# A nanobody interface on a bacterial glutaredoxin

The target is a bacterial glutaredoxin, a member of a family of small proteins involved in thiol redox chemistry. The binding site spans helices, a strand and adjoining loops.

Target sequence: MDAQEQIREQITQSPVVLYMKGSPAMPQCGFSSTAVQLLRACGVREFVSVNVLESPEIRQGIKDFSNWPTIPQLYVKGEFVGGCDIMREMYASGELQQLLGGLGPN

Starting nanobody sequence: QVQLVESGGGLVQPRGSLRLSCAASGFTVRTRAMSWYRQAPGKEREMVSTITGGGGGTNYSDSVKGRFTISRDNAKNTVYLHMNSLKPEDTAVYYCNAGSPYDNPWGQGTQVTVSS

Modelled complex:
């Protein structure tokens, strides 16, 4: 299965999917740690995460998939939203809270 | 139902300018990354530019950096591509797409033709 097909499957596993360095329990980059904290601050206690450090193919593939060059990357309902700086900006404006309201694991 | 309608294409002289529009319905452009692609005859479709949700971070292919600008008007639910310093190699059908191009249908696009 190529990386694009695998990513397509991954982003449909949950209403909220985060591509990050490390895991939510042990983020391995400050940007990934901030992204996790922002999701939790919006009330998303559980979400699907994909640790790009475990797969160079997925790490490059997600950048090609989204046309966005950096990690982390947030997907909501299967659609790319933005990375850490965008999540922070949307949190400050209240837009992230609105987008994520009522979302989480079923 | 998600629909995207591209417009604003046409015939333009080299070094000219053109603004493309991507009108969205069935979702809001505020919270999703939006991209422009183009496909020239006999070539594969290629990414031109992406704007993220929120306040809008932007990314551009090397071939258009410094010449094209992507923007979003959330009130009109529309994404724009302002193309400056147009060259014959910019001739293509231009498409917009929301989020992942693999899962969202492509529209008809808008033809841009740059000729002397």
């Amino acid at each position: 299965m190529d990386a694009q097909e695998q990513i397509r499957e991954q982003i449909t596993q949950s209403p909220v999917v985060l591509y990050m360095k490390g895991s939510p329990a042990m983020p391995q980059c400050g940007f990934s740690s901030t992204a996790v904290q922002l999701l939790r601050a919006c009330g998303v206690r559980e979400f699907v995460s994909v640790n790009v450090l475990e797969s160079p193919e997925i790490r490059q593939g997600i950048k090609d998939f989204s046309n966005w060059p950096t990690i982390p990357q947030l997907y909501v309902k299967g659609e790319f939203v933005g990375g850490c700086d965008i999540m922070r900006e949307m949190y400050a404006s209240g837009e992230l809270q609105q987008l994520l309201g009522g979302l989480g694991p079923n | 139902q998600v629909q995207l309608v591209e417009s604003g294409g046409g015939l333009v002289q080299p070094r000219g300018s053109l603004r493309l529009s991507c009108a969205a319905s069935g979702f809001t452009v505020r919270t999703r990354a939006m991209s422009w692609y183009r496909q020239a005859p006999g070539k594969e479709r290629e990414m031109v530019s992406t704007i993220t949700g929120g306040g809008g971070g932007t990314n551009y292919s090397d071939s258009v950096k410094g010449r094209f600008t992507i923007s979003r008007d959330n009130a009109k639910n529309t994404v724009y591509l302002h193309m400056n310093s147009l060259k014959p190699e910019d001739t293509a059908v231009y498409y917009c797409n929301a989020g992942s191009p693999y899962d969202n249908p492509w529209g008809q696009g808008t033809q841009v033709t740059v000729s002397s």

Numbering is sequential along each chain and follows no antibody scheme. All structures and binding outcomes here are predictions, with no affinity measurements behind them.

In the starting model, the binder's CDR1 lies along the target's Glu79 and Phe80 and reaches the helical residues Glu95 and Leu99. CDR2 faces Trp68, Val81 and Ile86, while CDR3 meets Arg8, Phe65 and Glu79. The binder's Ser35, Tyr37 and Met47 surround the target's Asn67. Each step makes one or more replacements in the running best and is compared with it.

## CDR2 between the target's Trp68 and Leu99

Step 1 introduces G54Y and yields a large predicted gain in binding. The original CDR2 glycine only grazes the target's Met90 and Glu95, whereas tyrosine lies against both and also reaches Val81 and Leu99. The ring probably helps by covering a largely nonpolar patch that glycine leaves open. The binder's Thr50 and Asn59 pick up contacts with the target's Asn67 and Pro69, respectively, although its Ala33 loses a backbone hydrogen bond to Phe80. This design becomes the running best.

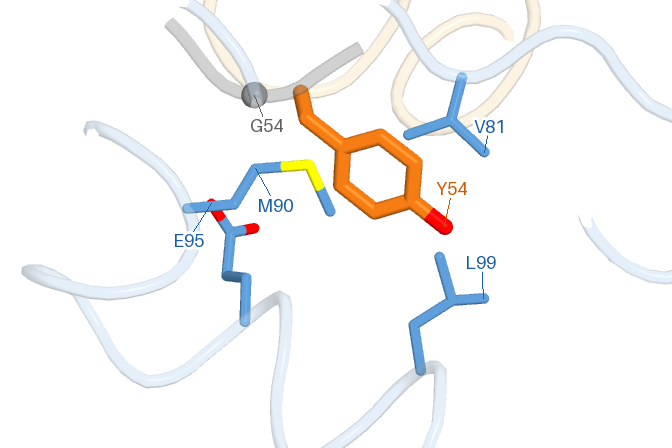
G54Y, with the old side chain in gray, the new one in orange and the target's Val81, Met90, Glu95 and Leu99 in blue. The close-ups each come from a single predicted structure, whose polar contacts are dashed; the text follows the consensus of the predictions, so the two can differ.

Step 2 combines R32I + T52S + Y54T, for a large predicted loss. These replacements remove the binder's salt bridge from Arg32 to the target's Glu79, trim the side chain beside Trp68 and take the ring off the Met90 patch. The variant cannot be placed reliably on the target, and this step alone cannot apportion the loss.

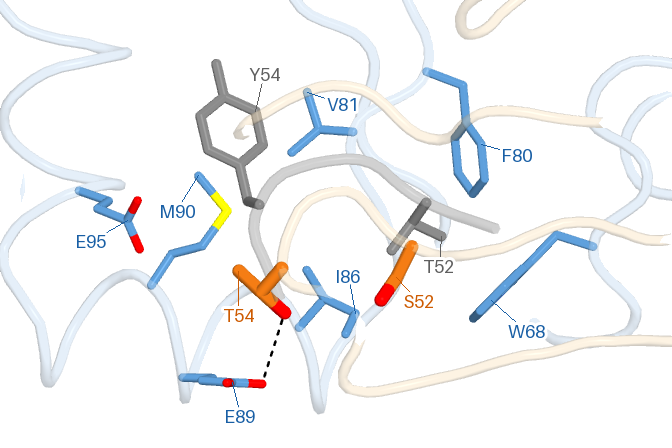
Y54T + T52S, with target residues including Trp68, Val81, Met90 and Glu95.

In step 3, Y54N produces a large predicted loss. Asparagine still touches the target's Met90 and forms a hydrogen bond to Glu89, but it gives up Val81, Glu95 and Leu99. A small polar amide appears to be a poor substitute for the broad face of a ring here. Tyr54 stays.

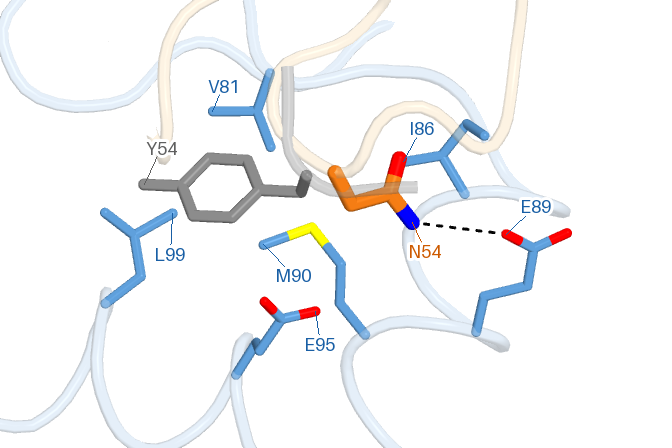
Y54N, with the target's Val81, Glu89, Met90, Glu95 and Leu99.

Step 4 tests G57Y, and the predicted loss is large. Where this CDR2 glycine only brushes the target's Trp68 and Ile86, tyrosine rests against them and against Glu89, to which it also hydrogen-bonds. The added contacts do not explain the result. One possibility is that the loop needs a backbone shape that glycine adopts more easily than other residues.

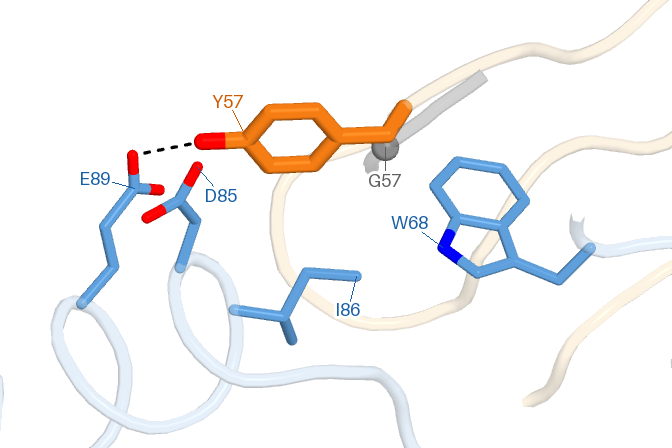
G57Y, with the target's Trp68, Asp85, Ile86 and Glu89.

T52S, in step 5, also brings a large predicted loss. Both threonine and serine contact the target's Trp68, so the change in partners offers no explanation. Threonine's extra methyl group may improve the fit beside the indole ring or steady CDR2. Thr52 is retained.

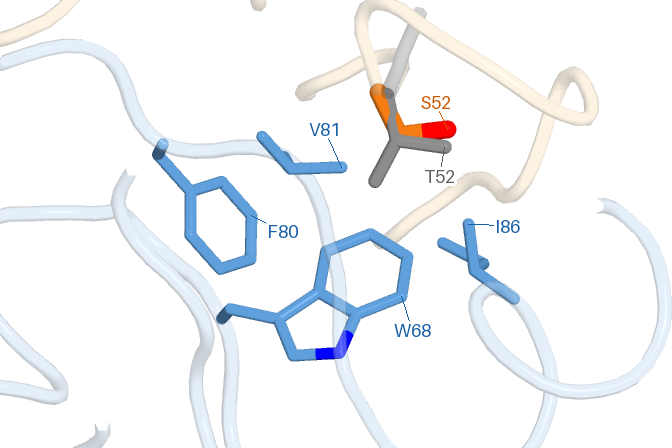
T52S, with the target's Trp68, Phe80, Val81 and Ile86.

## CDR1 and CDR3 at the target's Glu79 and Asn67

Step 6 makes R32V in CDR1 and gives a predicted gain. Arginine forms a salt bridge with the target's Glu79, which valine scarcely reaches. CDR3 takes over that glutamate: the binder's Pro101 and Tyr102 settle against it, and Tyr102 adds a hydrogen bond. The gain may come from this rearrangement more than from valine itself. The running best now carries R32V + G54Y.

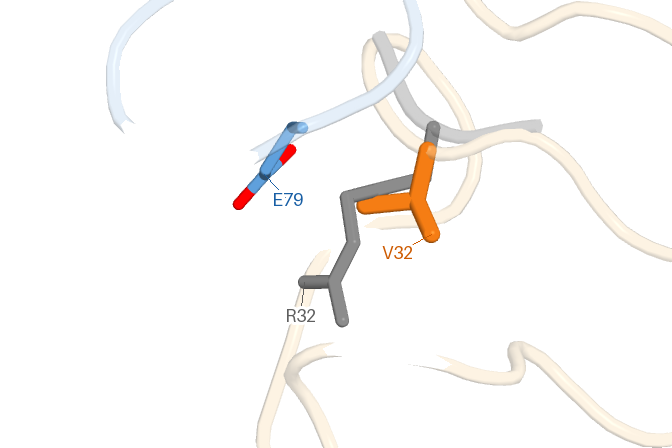
R32V, with the target's Glu79.

With G99K in step 7, the result is a predicted loss. This CDR3 glycine has no persistent target contact, while lysine reaches the target's Ser66 and Asn67. The binder's Pro101 shifts from Glu79 to Ile11, its Ser100 leaves Phe65, and its Tyr102 loses the hydrogen bond to Glu79. The long side chain seems to displace the rest of the loop, and Gly99 stays.

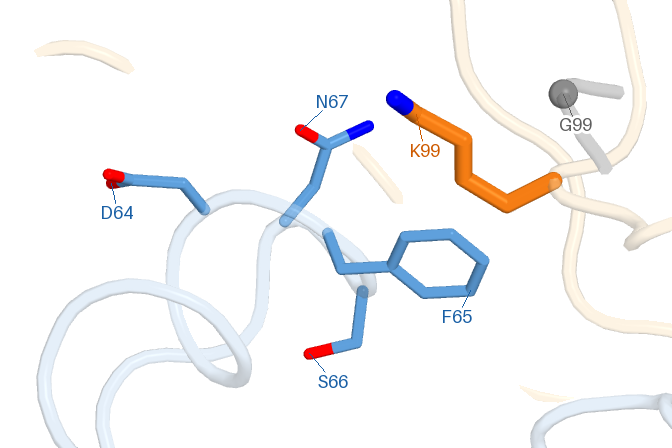
G99K, with the target's Asp64, Phe65, Ser66 and Asn67.

## CDR2 and CDR3 around the target's loops and helix face

Step 8 repeats Y54N, now alongside Val32, and again shows a large predicted loss. Tyrosine covers the target's Met90, Glu95 and Leu99 in the running best, but the asparagine variant has no dependable modelled position. The preference for the ring thus holds with either arginine or valine at binder position 32.

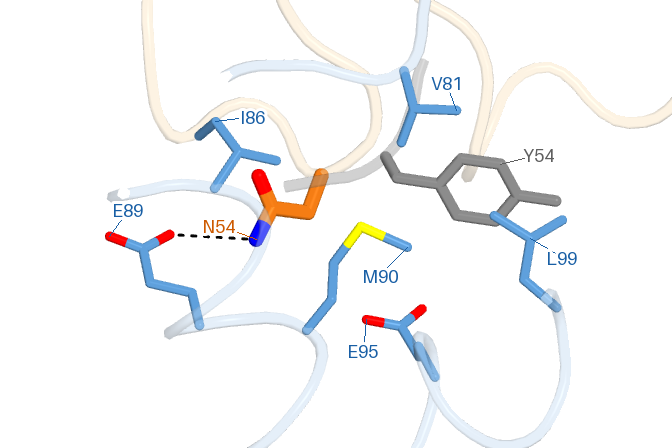
Y54N, with target residues including Met90, Glu95 and Leu99.

Step 9 applies G57L + N59D + P101Y, resulting in a large predicted loss. Beforehand, the binder's Asn59 hydrogen-bonds to the backbone of the target's Asn67 and lies against Trp68 and Pro69, while its Pro101 contacts Glu79. The variant's placement is too uncertain to identify new contacts. Added bulk at 57 or 101 could be responsible, as could aspartate's charge and inability to donate a side-chain hydrogen bond. None of these replacements is kept.

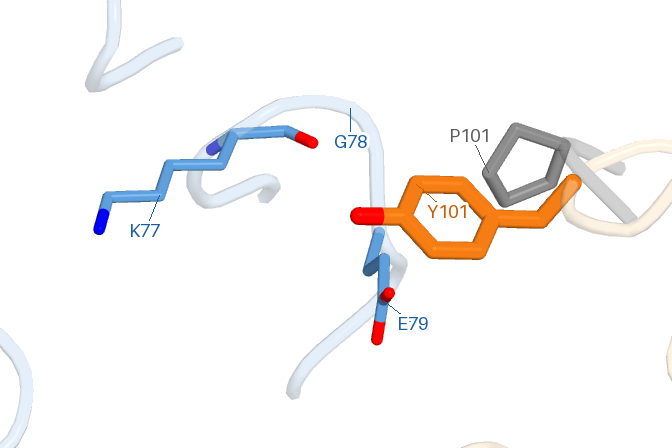
P101Y, with the variant laid onto the earlier design's pose beside the target's Lys77, Gly78 and Glu79.

G57Y returns in step 10, with a large predicted loss. Tyrosine again turns glycine's marginal contacts with the target's Trp68 and Ile86 into close ones and hydrogen-bonds to Glu89. This time the binder's Pro101 and Tyr102 also let go of Glu79. That may contribute, but the same replacement fares poorly in step 4, before those CDR3 contacts exist.

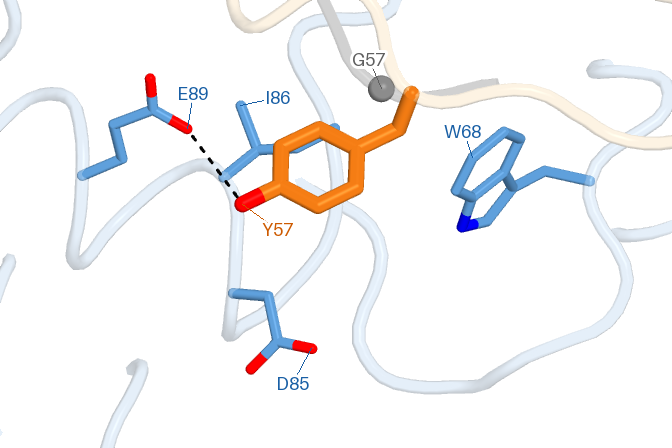
G57Y, with the target's Trp68, Asp85, Ile86 and Glu89.

A large predicted loss follows T58W in step 11. Threonine at this CDR2 position makes only glancing contact with the target's Trp68, and tryptophan does no more. The contacts leave the loss unexplained, though the bulky ring may disturb the binder's own structure. Thr58 remains.

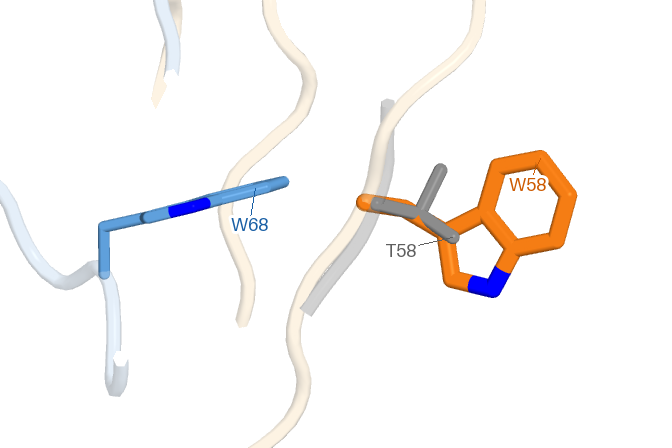
T58W, with the target's Trp68.

Step 12 introduces G55L, and the outcome is a large predicted loss. The CDR2 glycine sits just at the edge of contact with the target's Ile86, Glu89 and Glu95. With leucine, no reliable arrangement of the complex emerges. Its side chain may be a poor fit for the available space, but that is an inference, and the running best is unchanged.

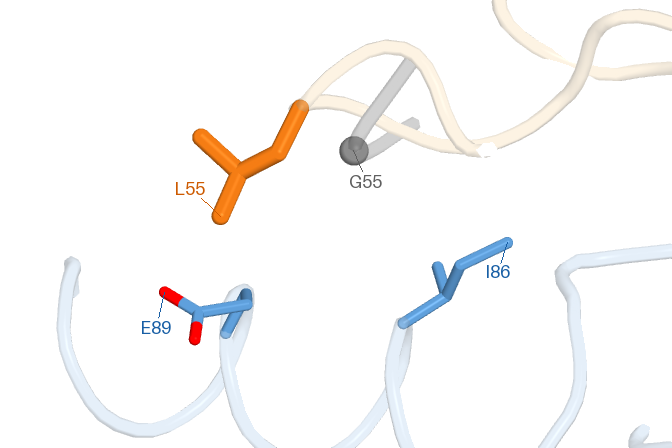
G55L, with the target's Ile86 and Glu89.

In step 13, G57A leads to a large predicted loss. Alanine makes closer contact with the target's Trp68 than glycine does, while adding only a methyl group. Since both a small and a large side chain are disfavored, the likely requirement is glycine's backbone freedom. The running best keeps Gly57.

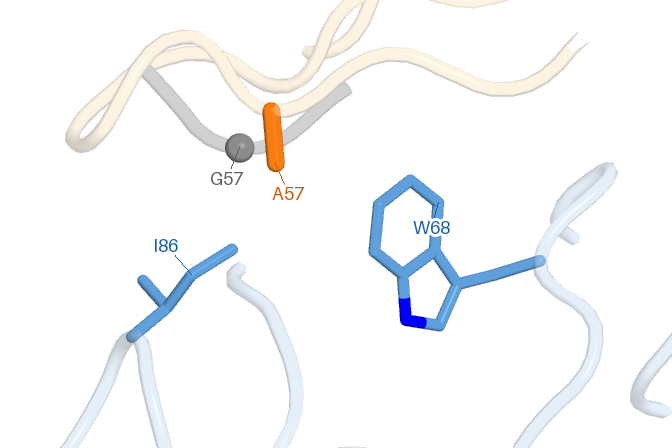
G57A, with the target's Trp68 and Ile86.

Step 14, N59F, registers a large predicted loss. Phenylalanine preserves contact with the target's Trp68 and Pro69 but cannot make asparagine's hydrogen bond to the Asn67 backbone. The binder's Pro101 and Tyr102 also lose Glu79. Nonpolar contact alone appears insufficient at this position.

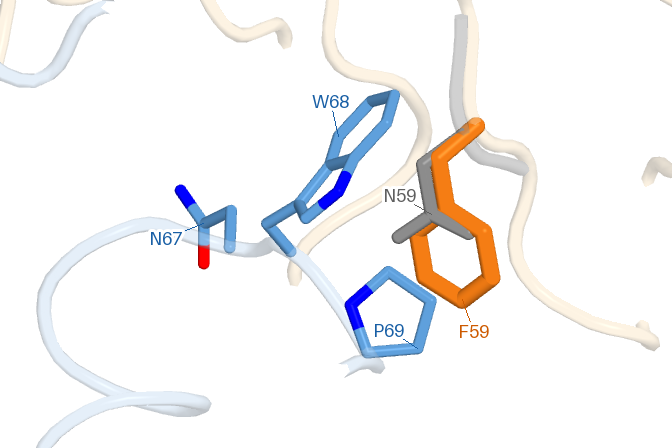
N59F, with the target's Asn67, Trp68 and Pro69.

N59R in step 15 likewise gives a large predicted loss. The variant has no trustworthy placement, so its contacts are unknown. Arginine can donate hydrogen bonds, but it is much longer than asparagine and carries a charge. Together with the phenylalanine result, this suggests that a short, neutral donor best suits the backbone of the target's Asn67. Asn59 is retained.

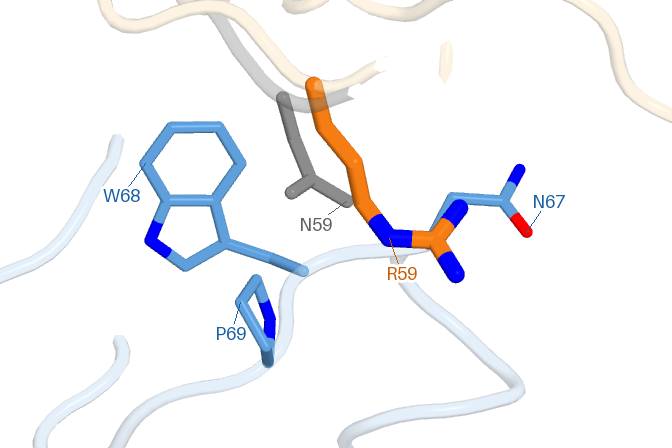
N59R, with the target's Asn67, Trp68 and Pro69.

Step 16 restores the starting glycine through Y54G, at the cost of a large predicted loss. Tyrosine's close contacts with the target's Met90, Glu95 and Leu99 give way to slight ones around Met90, and the binder shifts. Its Ala33 regains the backbone hydrogen bond to the target's Phe80, but its Thr50 leaves Asn67 and its Pro101 leaves Glu79. Tyr54, which stays, appears to help position the whole nanobody.

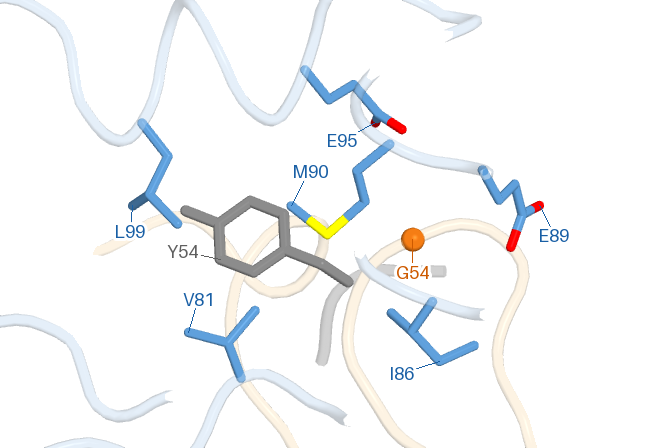
Y54G, with target residues including Ile86, Glu89, Met90, Glu95 and Leu99.

For T52N in step 17, the predicted loss is large. Threonine sits against the target's Trp68, whereas the asparagine variant cannot be positioned with confidence. Serine and asparagine both lack threonine's methyl group and its branch next to the backbone, so that compact shape may be what the position needs. Thr52 stays.

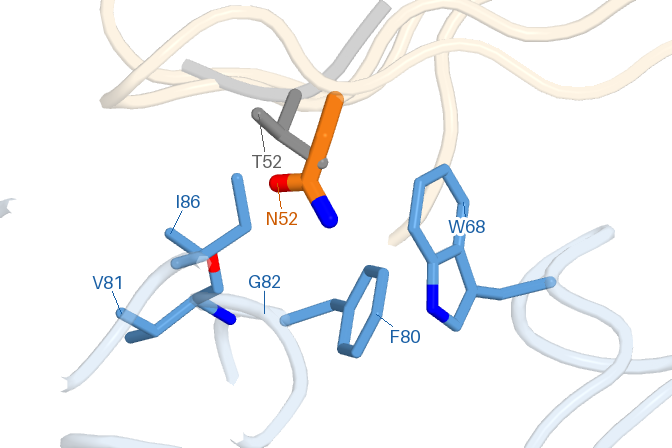
T52N, with the target's Trp68, Phe80, Val81, Gly82 and Ile86.

## The three CDRs at the target's Glu79 and Ile86

Step 18 combines V32R + G55V + Y102L and delivers a predicted gain. The restored Arg32 re-forms its salt bridge with the target's Glu79, while Leu102 gives up tyrosine's hydrogen bond to that residue and has no lasting target contact. Val55 nestles against the target's Ile86, Glu89 and Met90, where glycine makes only marginal contact.

Valine is shorter than the leucine of step 12 and may fit this space better, but the two are tested with different residues at 32 and 102. No replacement can be credited individually, especially as removing Arg32 gives a predicted gain in step 6. All three are carried forward.

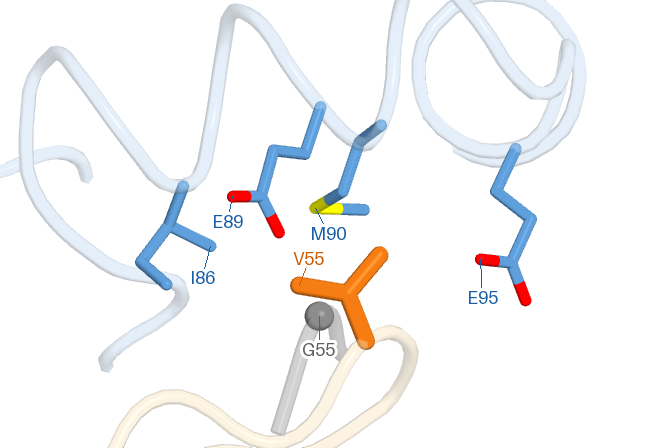
G55V, with the target's Ile86, Glu89, Met90 and Glu95.

## The resulting interface

The design from step 18 is the best overall. It differs from the start by G54Y + G55V + Y102L, with position 32 back at arginine. Its predicted gain over the start is large, and its interface is modelled with confidence.

Final nanobody sequence: QVQLVESGGGLVQPRGSLRLSCAASGFTVRTRAMSWYRQAPGKEREMVSTITGYVGGTNYSDSVKGRFTISRDNAKNTVYLHMNSLKPEDTAVYYCNAGSPLDNPWGQGTQVTVSS

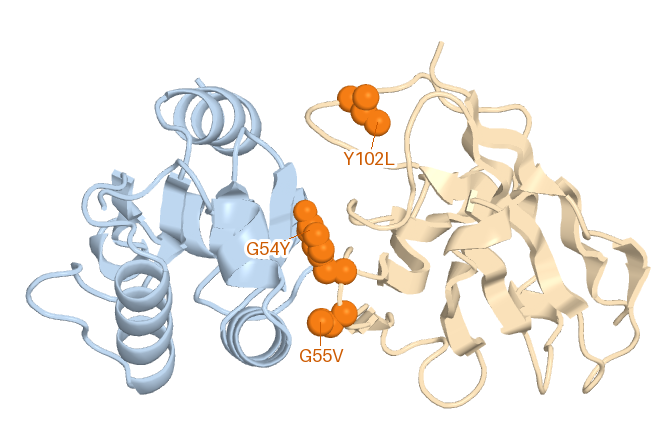
The whole final complex, with the target in pale blue, the binder in pale orange and the side chains that differ from the start as orange spheres.

## What the predictions favor at this site

The clearest preference is for a broad side chain at binder position 54, covering the target's Met90, Glu95 and Leu99. Tyrosine is strongly favored over glycine and asparagine. Next to it, a compact valine at 55 extends the contact to Ile86 and Glu89, although its support comes only from a combined step.

At the target's Asn67–Pro69 loop, the predictions favor a small branched threonine at binder position 52 against Trp68 and a neutral asparagine at 59 bonded to the Asn67 backbone. The binder's Ser35, Tyr37, Met47 and Thr50 also hold Asn67, but are never varied.

The target's Glu79 appears to need a polar partner, which can be either the binder's Arg32 or, when valine occupies 32, its Tyr102. The best design uses Arg32, and its untested Arg30 forms another salt bridge with the target's Glu95.

The predictions argue against replacing the binder's Gly57, shrinking Tyr54 or exchanging Thr52 and Asn59 for the alternatives tried. They also disfavor leucine at 55, tryptophan at 58 and lysine at 99. Extra contacts alone are a poor guide: on this target, a new side chain seems to help only when the surrounding loop can accommodate it.